The site addressed here, on a bacterial DUF4252 domain-containing protein, poses a problem of mixed chemistry. Lysines and an arginine surround tyrosines and aliphatic side chains, with acidic groups among them, so a partner must accommodate both signs of charge as well as nonpolar surface. The binder is an antibody Fv. All structures are computer models, and all effects on binding are predicted from them, not measured.

Target sequence: MKLNALILTIAMLPAVAAGAQEGLSVNGLFNGPYRDNVHATETVISGSGLQEYNLSVYHSLTLSGMSDEVPVFEAAVLKDAAGALDKEVAFRNGRLYYGYYTLKPMSDGELNRYLFYLNQHAVGKDKLILIYIEGKAGRADVKKMLKK

Starting design: VH: DVQLQESGPSLVKPSQTLSLTCSVTGDSVSSDDWSWIRKFPGNRLEYMGYVSSSGRKYYNPSLKSRISITRDTSKNQYYLDLNSVTTEDTATYYCANDDLDYWGQGTLVTVSA VL: DIVLTQSPATLSVTPGNSVSLSCRASQSVIDFLHWYQQKSHESPRLLIKFADDSASGIPSRFSGSGSGTDFTLSINSVETEDFGMYFCQQDTDMPFTFGGGTKLEIK

In silico complex, binder last:
Amino acid sequence: MKLNALILTIAMLPAVAAGAQEGLSVNGLFNGPYRDNVHATETVISGSGLQEYNLSVYHSLTLSGMSDEVPVFEAAVLKDAAGALDKEVAFRNGRLYYGYYTLKPMSDGELNRYLFYLNQHAVGKDKLILIYIEGKAGRADVKKMLKK
Amino acid sequence: DVQLQESGPSLVKPSQTLSLTCSVTGDSVSSDDWSWIRKFPGNRLEYMGYVSSSGRKYYNPSLKSRISITRDTSKNQYYLDLNSVTTEDTATYYCANDDLDYWGQGTLVTVSA
Amino acid sequence: DIVLTQSPATLSVTPGNSVSLSCRASQSVIDFLHWYQQKSHESPRLLIKFADDSASGIPSRFSGSGSGTDFTLSINSVETEDFGMYFCQQDTDMPFTFGGGTKLEIK
């Protein structure tokens, strides 16, 4: 790979998204072992692609199957959700099924941070979904986007 | 656009196995999750189960071990097998995607001697 | 099993008037409640997903509201093409279940 192409690729792909979940337990999930997994789907959007939604970061991770990973995801989500400013939560069959959280802002305080979690294994389906969202958009607008 | 179409017998005898095929166009059977639903006389709908993109299967407990949902990715089809049918299994059977926003036209299956 | 109870069972309305259809869940489904229309000899058509989000291509006269156990489908200015059956459906716990339906008919 030529140096100019490598520099451009680095500048466009991971620098903003990779640091977005710093200080959160879920950071290790988004930036960990699942990126090369054939059963995992990752979507990362940042910068100008989100400007019309009043958002700065959208980072989604979906695991198909892989039910053995549920405890690790649940523990990380519940740890990060401690002290959340707002939450909507449901448990099913002894597991966290659904969680939508407004997290505490970062120390600079300007951007809202949201965490969405859906564990379909709790209801007999096959997806484990984790989404991190950051921006100026309000909680209701973000939930409306997630329902799409 | 995704399209689904059910095919199979319209008449099945009690104690036999009801077997239906759903043919999918506009999407790959291997890239999505696929469901079976039935509608009884009297407008009662029942979710029967699905097969996932990873090959996992989920069945309504009311059907227990009588139901099997399988797929054939080379034919882009998925299947319903319902064993040991009775007249109470008479219904219109639908195939649908997981989100239940694309449905087949439905096929009426009558179970009678 | 989560039981979804729809009321009324039949609703007679003159075109141009507005109606509300009720769906009540036996336990909380959060907002994992979806509405379908089924006309005679047709397959179900998704109208509203997640309680209040219109599906693609659905006329704006259809809207949904509610959360938890009480849900409403509203049809403003009913048109003749709207007559048929309406079902609610939950997918928050297995088995997924449908309501018994409301028949919307011309008065």

Numbering is sequential along each chain. Binder residues are labelled heavy or light, and unlabelled residues belong to the target.

## Round 1: light 32 and 92

When light F32K + light T92I is introduced, the complex is predicted to be far weaker. In the starting design, light Phe32 in CDR-L1 rests against Tyr97, Tyr98 and Leu118, while light Thr92 in CDR-L3 hydrogen-bonds to Arg92. The variant cannot be placed reliably, so its contacts are unknown. A charge on the nonpolar patch could be costly, as could the lost hydroxyl. The starting design stays.

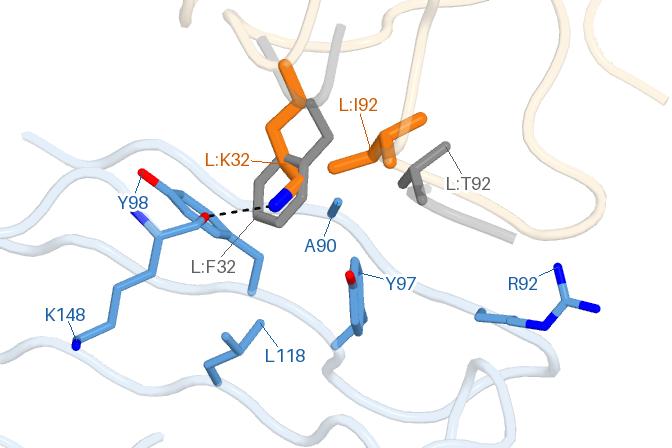
Light F32K + light T92I near Arg92, Tyr97, Tyr98 and Leu118, with old side chains gray, new ones orange and target residues blue. These views use one predicted model apiece and draw its polar contacts as dashes; the text counts only contacts that most of the models share.

## Round 2: heavy 56 and light 53

For heavy R56H + light D53F, predicted binding is higher. In CDR-H2, heavy His56 gives up the arginine's salt bridge to Asp126 but still touches that residue, and it hydrogen-bonds to the Gly124 backbone. In CDR-L2, light Asp53 lay against Lys147 without forming a salt bridge, whereas the phenylalanine spans Lys144, Lys147 and Lys148. Lysine's methylene chain offers a ring nonpolar surface, which may explain part of the gain. Both mutations are carried forward, their separate contributions unknown.

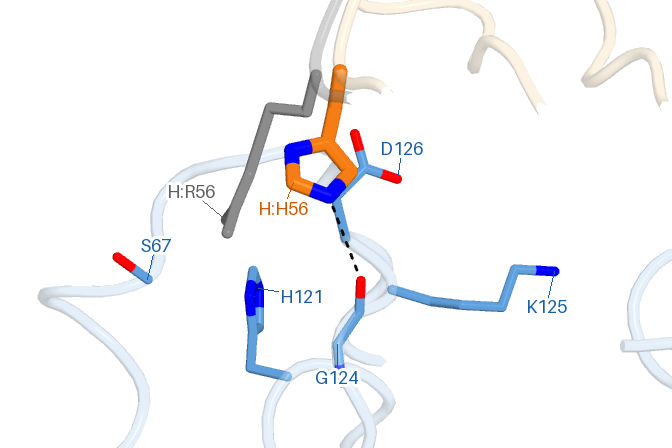
Heavy R56H beside Gly124, Lys125 and Asp126.

## Round 3: heavy 33 and light 30

Heavy D33Y + light I30V, compared with the best design so far, produces much looser predicted binding. Heavy Asp33 in CDR-H1 pairs with Lys127, despite lying near the like charge of Asp126. Tyrosine touches Lys125 and hydrogen-bonds to Asp126, but the salt bridge goes, as does the bond from heavy Ser52 to Asp126. Light Ile30 covers Ala90, Tyr97 and Tyr98, while the shorter valine reaches only Tyr98. Losses at either site could outweigh the new contacts, and neither mutation is kept.

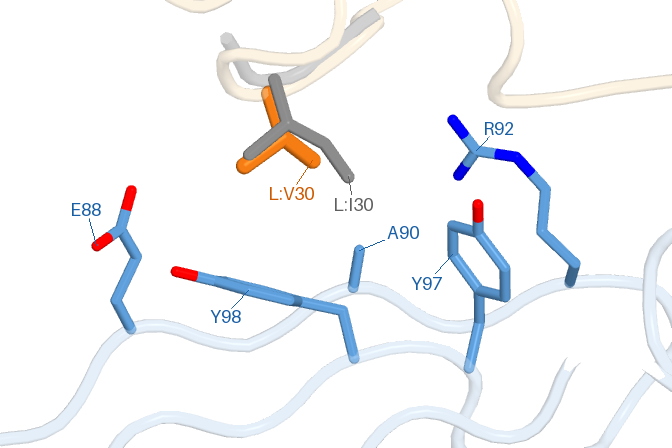
Light I30V with Ala90, Tyr97 and Tyr98.

## Round 4: heavy 52 and 54

Set against the best design so far, the heavy S52T + heavy S54R variant is predicted to bind more weakly. Both CDR-H2 serines hydrogen-bond to Asp126. The threonine merely leans on it, and the arginine bonds to His39 instead. Small hydroxyl donors suit a carboxylate, and the new contact apparently does not repay their loss. The serines stay.

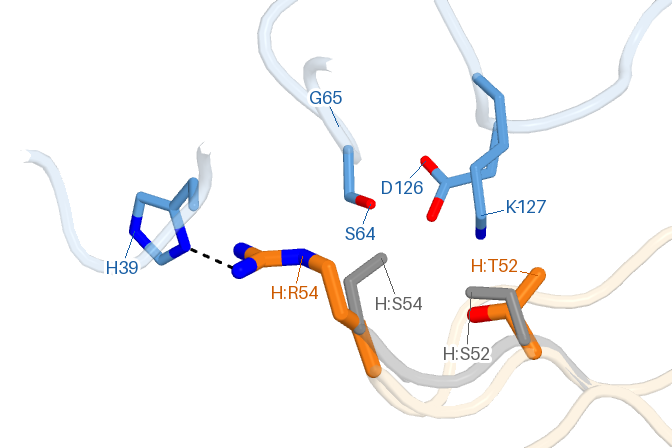
Heavy S52T + heavy S54R with His39, Ser64 and Asp126.

## Round 5: light 32 and 53

When light F32L + light F53Q is introduced, the modelled complex is far weaker. The pair removes one ring from Tyr97, Tyr98 and Leu118 and another from Lys144, Lys147 and Lys148, and no dependable arrangement emerges. Leucine is still hydrophobic, so a flat aromatic face may matter at light 32, although the glutamine could equally be responsible. Both phenylalanines are retained.

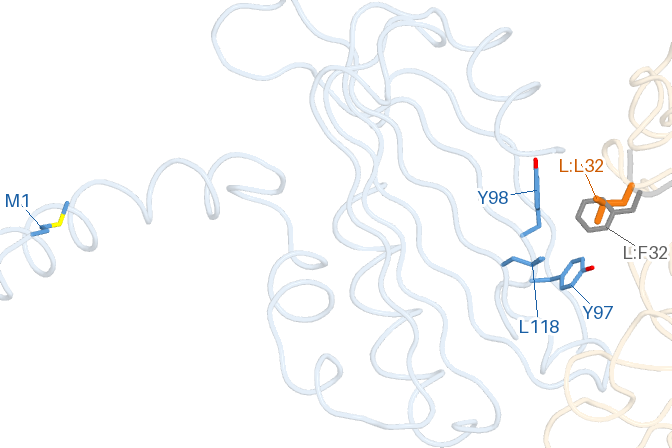
Light F32L with Tyr97, Tyr98 and Leu118.

## Round 6: light 50

For light F50P, computed binding is much lower. Light Phe50 in CDR-L2 contacts Lys2 and Lys147, and its backbone hydrogen-bonds to Lys147. The variant's position on the target is uncertain, but here a single mutation accounts for the loss. Proline removes the ring and restricts the backbone, so it may disturb both packing and loop shape. It is discarded.

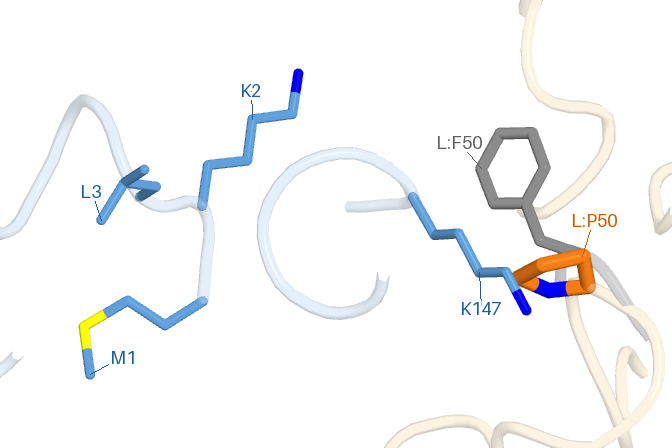
Light F50P with Met1, Lys2, Leu3 and Lys147.

## Round 7: light 91

Light D91E produces predicted binding about equivalent to that of the best design so far. In CDR-L3, the aspartate forms a salt bridge with Lys2. The longer glutamate instead touches Met1 and bonds to its backbone, while its own backbone bonds to Tyr97. The exchange appears roughly even, and aspartate remains.

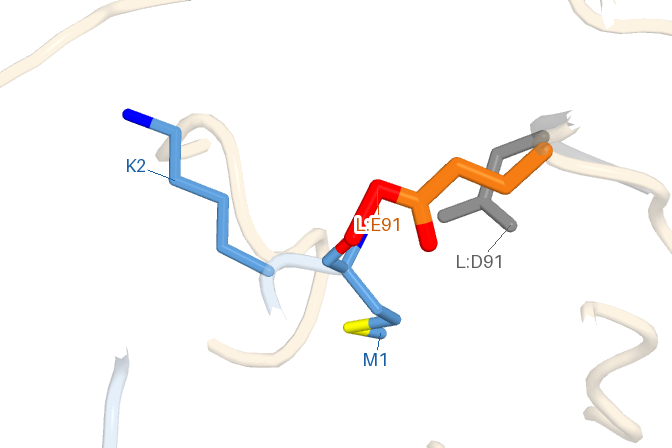
Light D91E beside Met1 and Lys2.

## Round 8: heavy 56 and light 92

Relative to the best design so far, the heavy H56Y + light T92S variant is expected to bind more tightly. Heavy Tyr56 stays against Asp126, though the histidine's bond to Gly124 is absent. Light Ser92 preserves the hydrogen bond to Arg92 and adds one from its backbone to Tyr97, and light Phe50 now reaches Met1. Removing a methyl group may let CDR-L3 settle, or the larger ring may cover the target better. Both mutations are adopted.

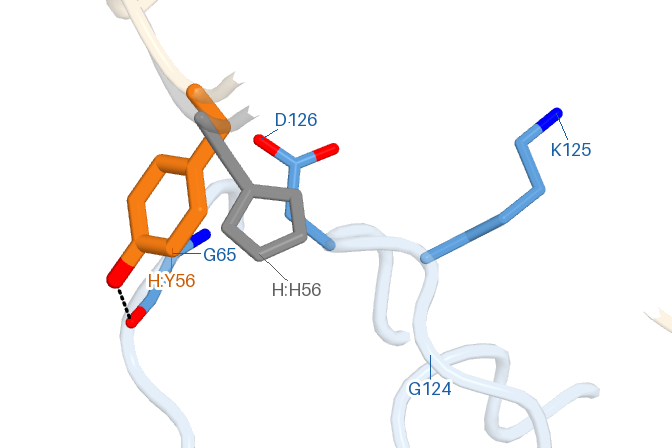
Heavy H56Y with Gly124, Lys125 and Asp126.

## Round 9: heavy 50 and light 29

When heavy Y50Q + light V29Q is introduced, the predicted complex is much weaker. Heavy Tyr50 in CDR-H2 lies along Lys125, which glutamine scarcely reaches. Light Val29 only grazes Arg92, and its replacement makes no consistent contact. Even so, light Ser28 and light Ser92 lose their bonds to Arg92, and light Ile30 leaves Tyr97, suggesting that the valine supports CDR-L1 from within. The pair is dropped.

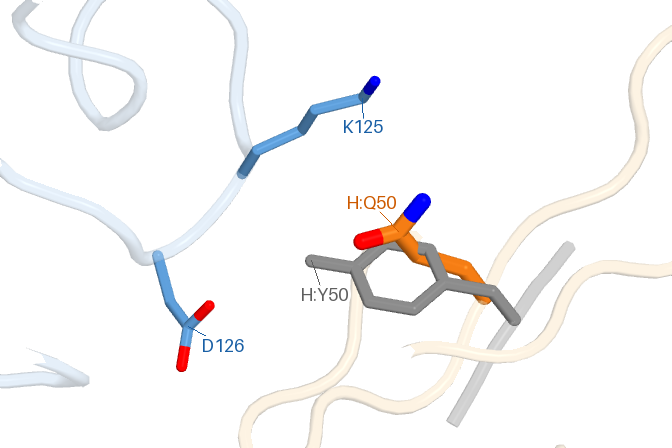
Heavy Y50Q beside Lys125 and Asp126.

## Round 10: light 31

For light D31G, predicted binding is lower. Light Asp31 in CDR-L1 sits near the like charge of Glu88 but forms salt bridges with Lys143 and Lys147. Glycine has no lasting contact with the target. The attraction evidently outweighs the repulsion, although added loop flexibility may also contribute. Aspartate is kept.

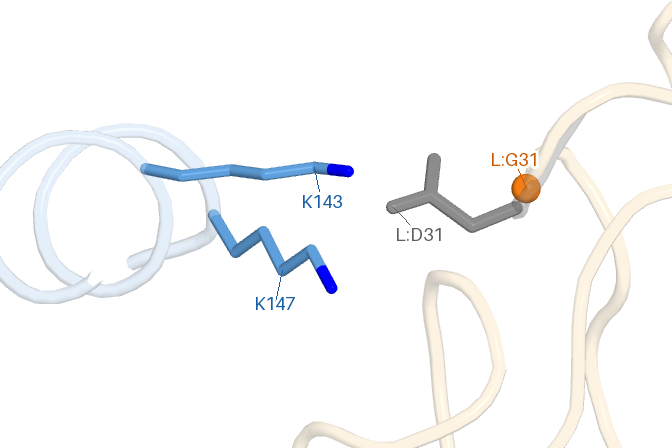
Light D31G with Lys143 and Lys147.

## Round 11: light 53 and 92

Light F53D + light S92E, compared with the best design so far, produces far looser modelled binding. The ring over Lys144, Lys147 and Lys148 goes, along with the serine bonded to Arg92 and Tyr97, and no trustworthy geometry results. Acids might seem natural partners for these basic residues, but opposite charges must also fit. The starting design accommodated light Asp53, which casts suspicion on the bulkier glutamate without isolating it. Neither mutation is retained.

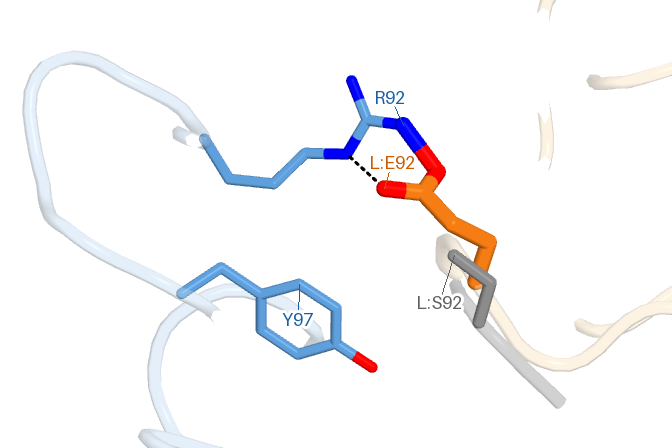
Light S92E beside Arg92 and Tyr97.

## Round 12: heavy 56 and light 30

Against the best design so far, the heavy Y56K + light I30L variant is predicted to bind more weakly. Heavy Lys56 touches Asp126, as the tyrosine does, and bonds to the Lys125 backbone, but forms no salt bridge. Light Leu30 keeps Ala90 and Tyr97 but loses Tyr98, and light Ser28 releases Arg92. New heavy-chain bonds to Gly124 and Lys2 do not compensate. The lost ring or the shifted branch point could be the cause, and both mutations are set aside.

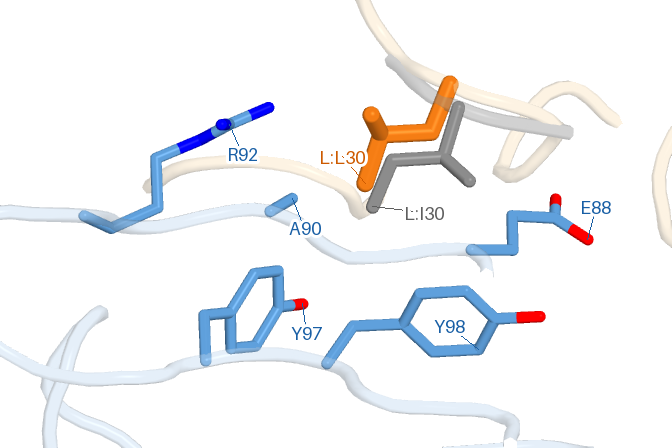
Light I30L with Ala90, Arg92, Tyr97 and Tyr98.

## Round 13: light 96

When light F96V is introduced, the complex is predicted to be tighter. Light Phe96 in CDR-L3 touches Lys125. Valine makes no persistent target contact, and heavy Tyr56 now lies against that lysine. The smaller residue may give Lys125 room to settle against the heavy chain, though the contacts alone do not explain the gain. Valine is carried forward.

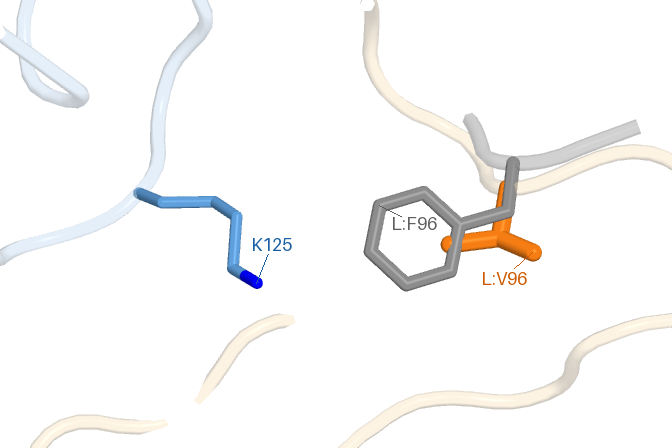
Light F96V near Lys125.

## Round 14: light 91

For light D91I, predicted binding holds about steady. In the current model, light Asp91 simply touches Met1, and isoleucine only brushes Tyr97. Since aspartate, glutamate and isoleucine fare similarly, this side chain probably contributes little. Aspartate stays.

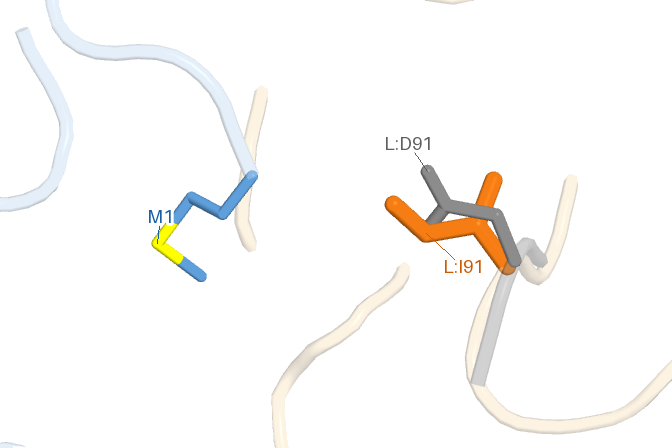
Light D91I near Met1.

## The resulting design

The best design overall comes from round 13 and carries heavy R56Y + light D53F + light T92S + light F96V. It is predicted to bind far better than the starting design, and its interface is modelled with confidence.

Final design: VH: DVQLQESGPSLVKPSQTLSLTCSVTGDSVSSDDWSWIRKFPGNRLEYMGYVSSSGYKYYNPSLKSRISITRDTSKNQYYLDLNSVTTEDTATYYCANDDLDYWGQGTLVTVSA VL: DIVLTQSPATLSVTPGNSVSLSCRASQSVIDFLHWYQQKSHESPRLLIKFADFSASGIPSRFSGSGSGTDFTLSINSVETEDFGMYFCQQDSDMPVTFGGGTKLEIK

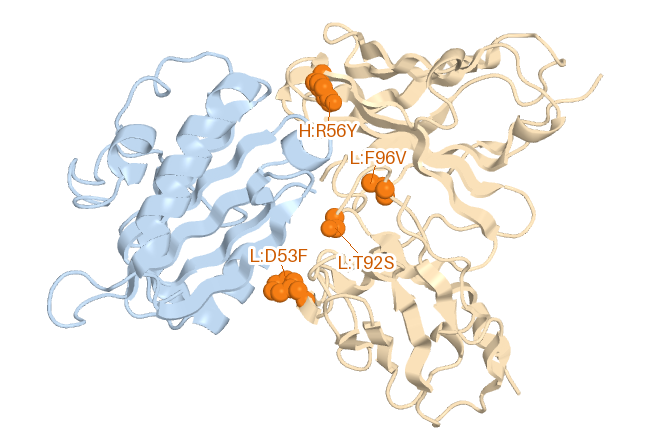
The whole final complex, with the target pale blue, the binder pale orange and side chains that differ from the start as orange spheres.

The predictions favor meeting this target's lysines in two ways. Carboxylates pair with their charges: heavy Asp33 with Lys127, light Asp31 with Lys143 and Lys147, and, although never varied, heavy Asp32 with Lys2, heavy Asp98 with Lys125 and light Asp52 with Lys147. Aromatic rings lie alongside them: heavy Tyr50 and heavy Tyr56 at Lys125, and light Phe50 and light Phe53 around Lys147. The Tyr97 and Tyr98 patch is best served by isoleucine at light 30 and phenylalanine at light 32. Small hydroxyls suit heavy 52 and 54, facing Asp126, and light 92, facing Arg92. Light 96 prefers valine to phenylalanine, while light 91 is tolerant.

The models disfavor proline at light 50 and glycine at light 31. With less certainty, because those mutations came in pairs, they also argue against removing the aromatic rings named as lysine or tyrosine partners, enlarging the serines, making light 29 polar, or adding a charge merely because its opposite lies nearby.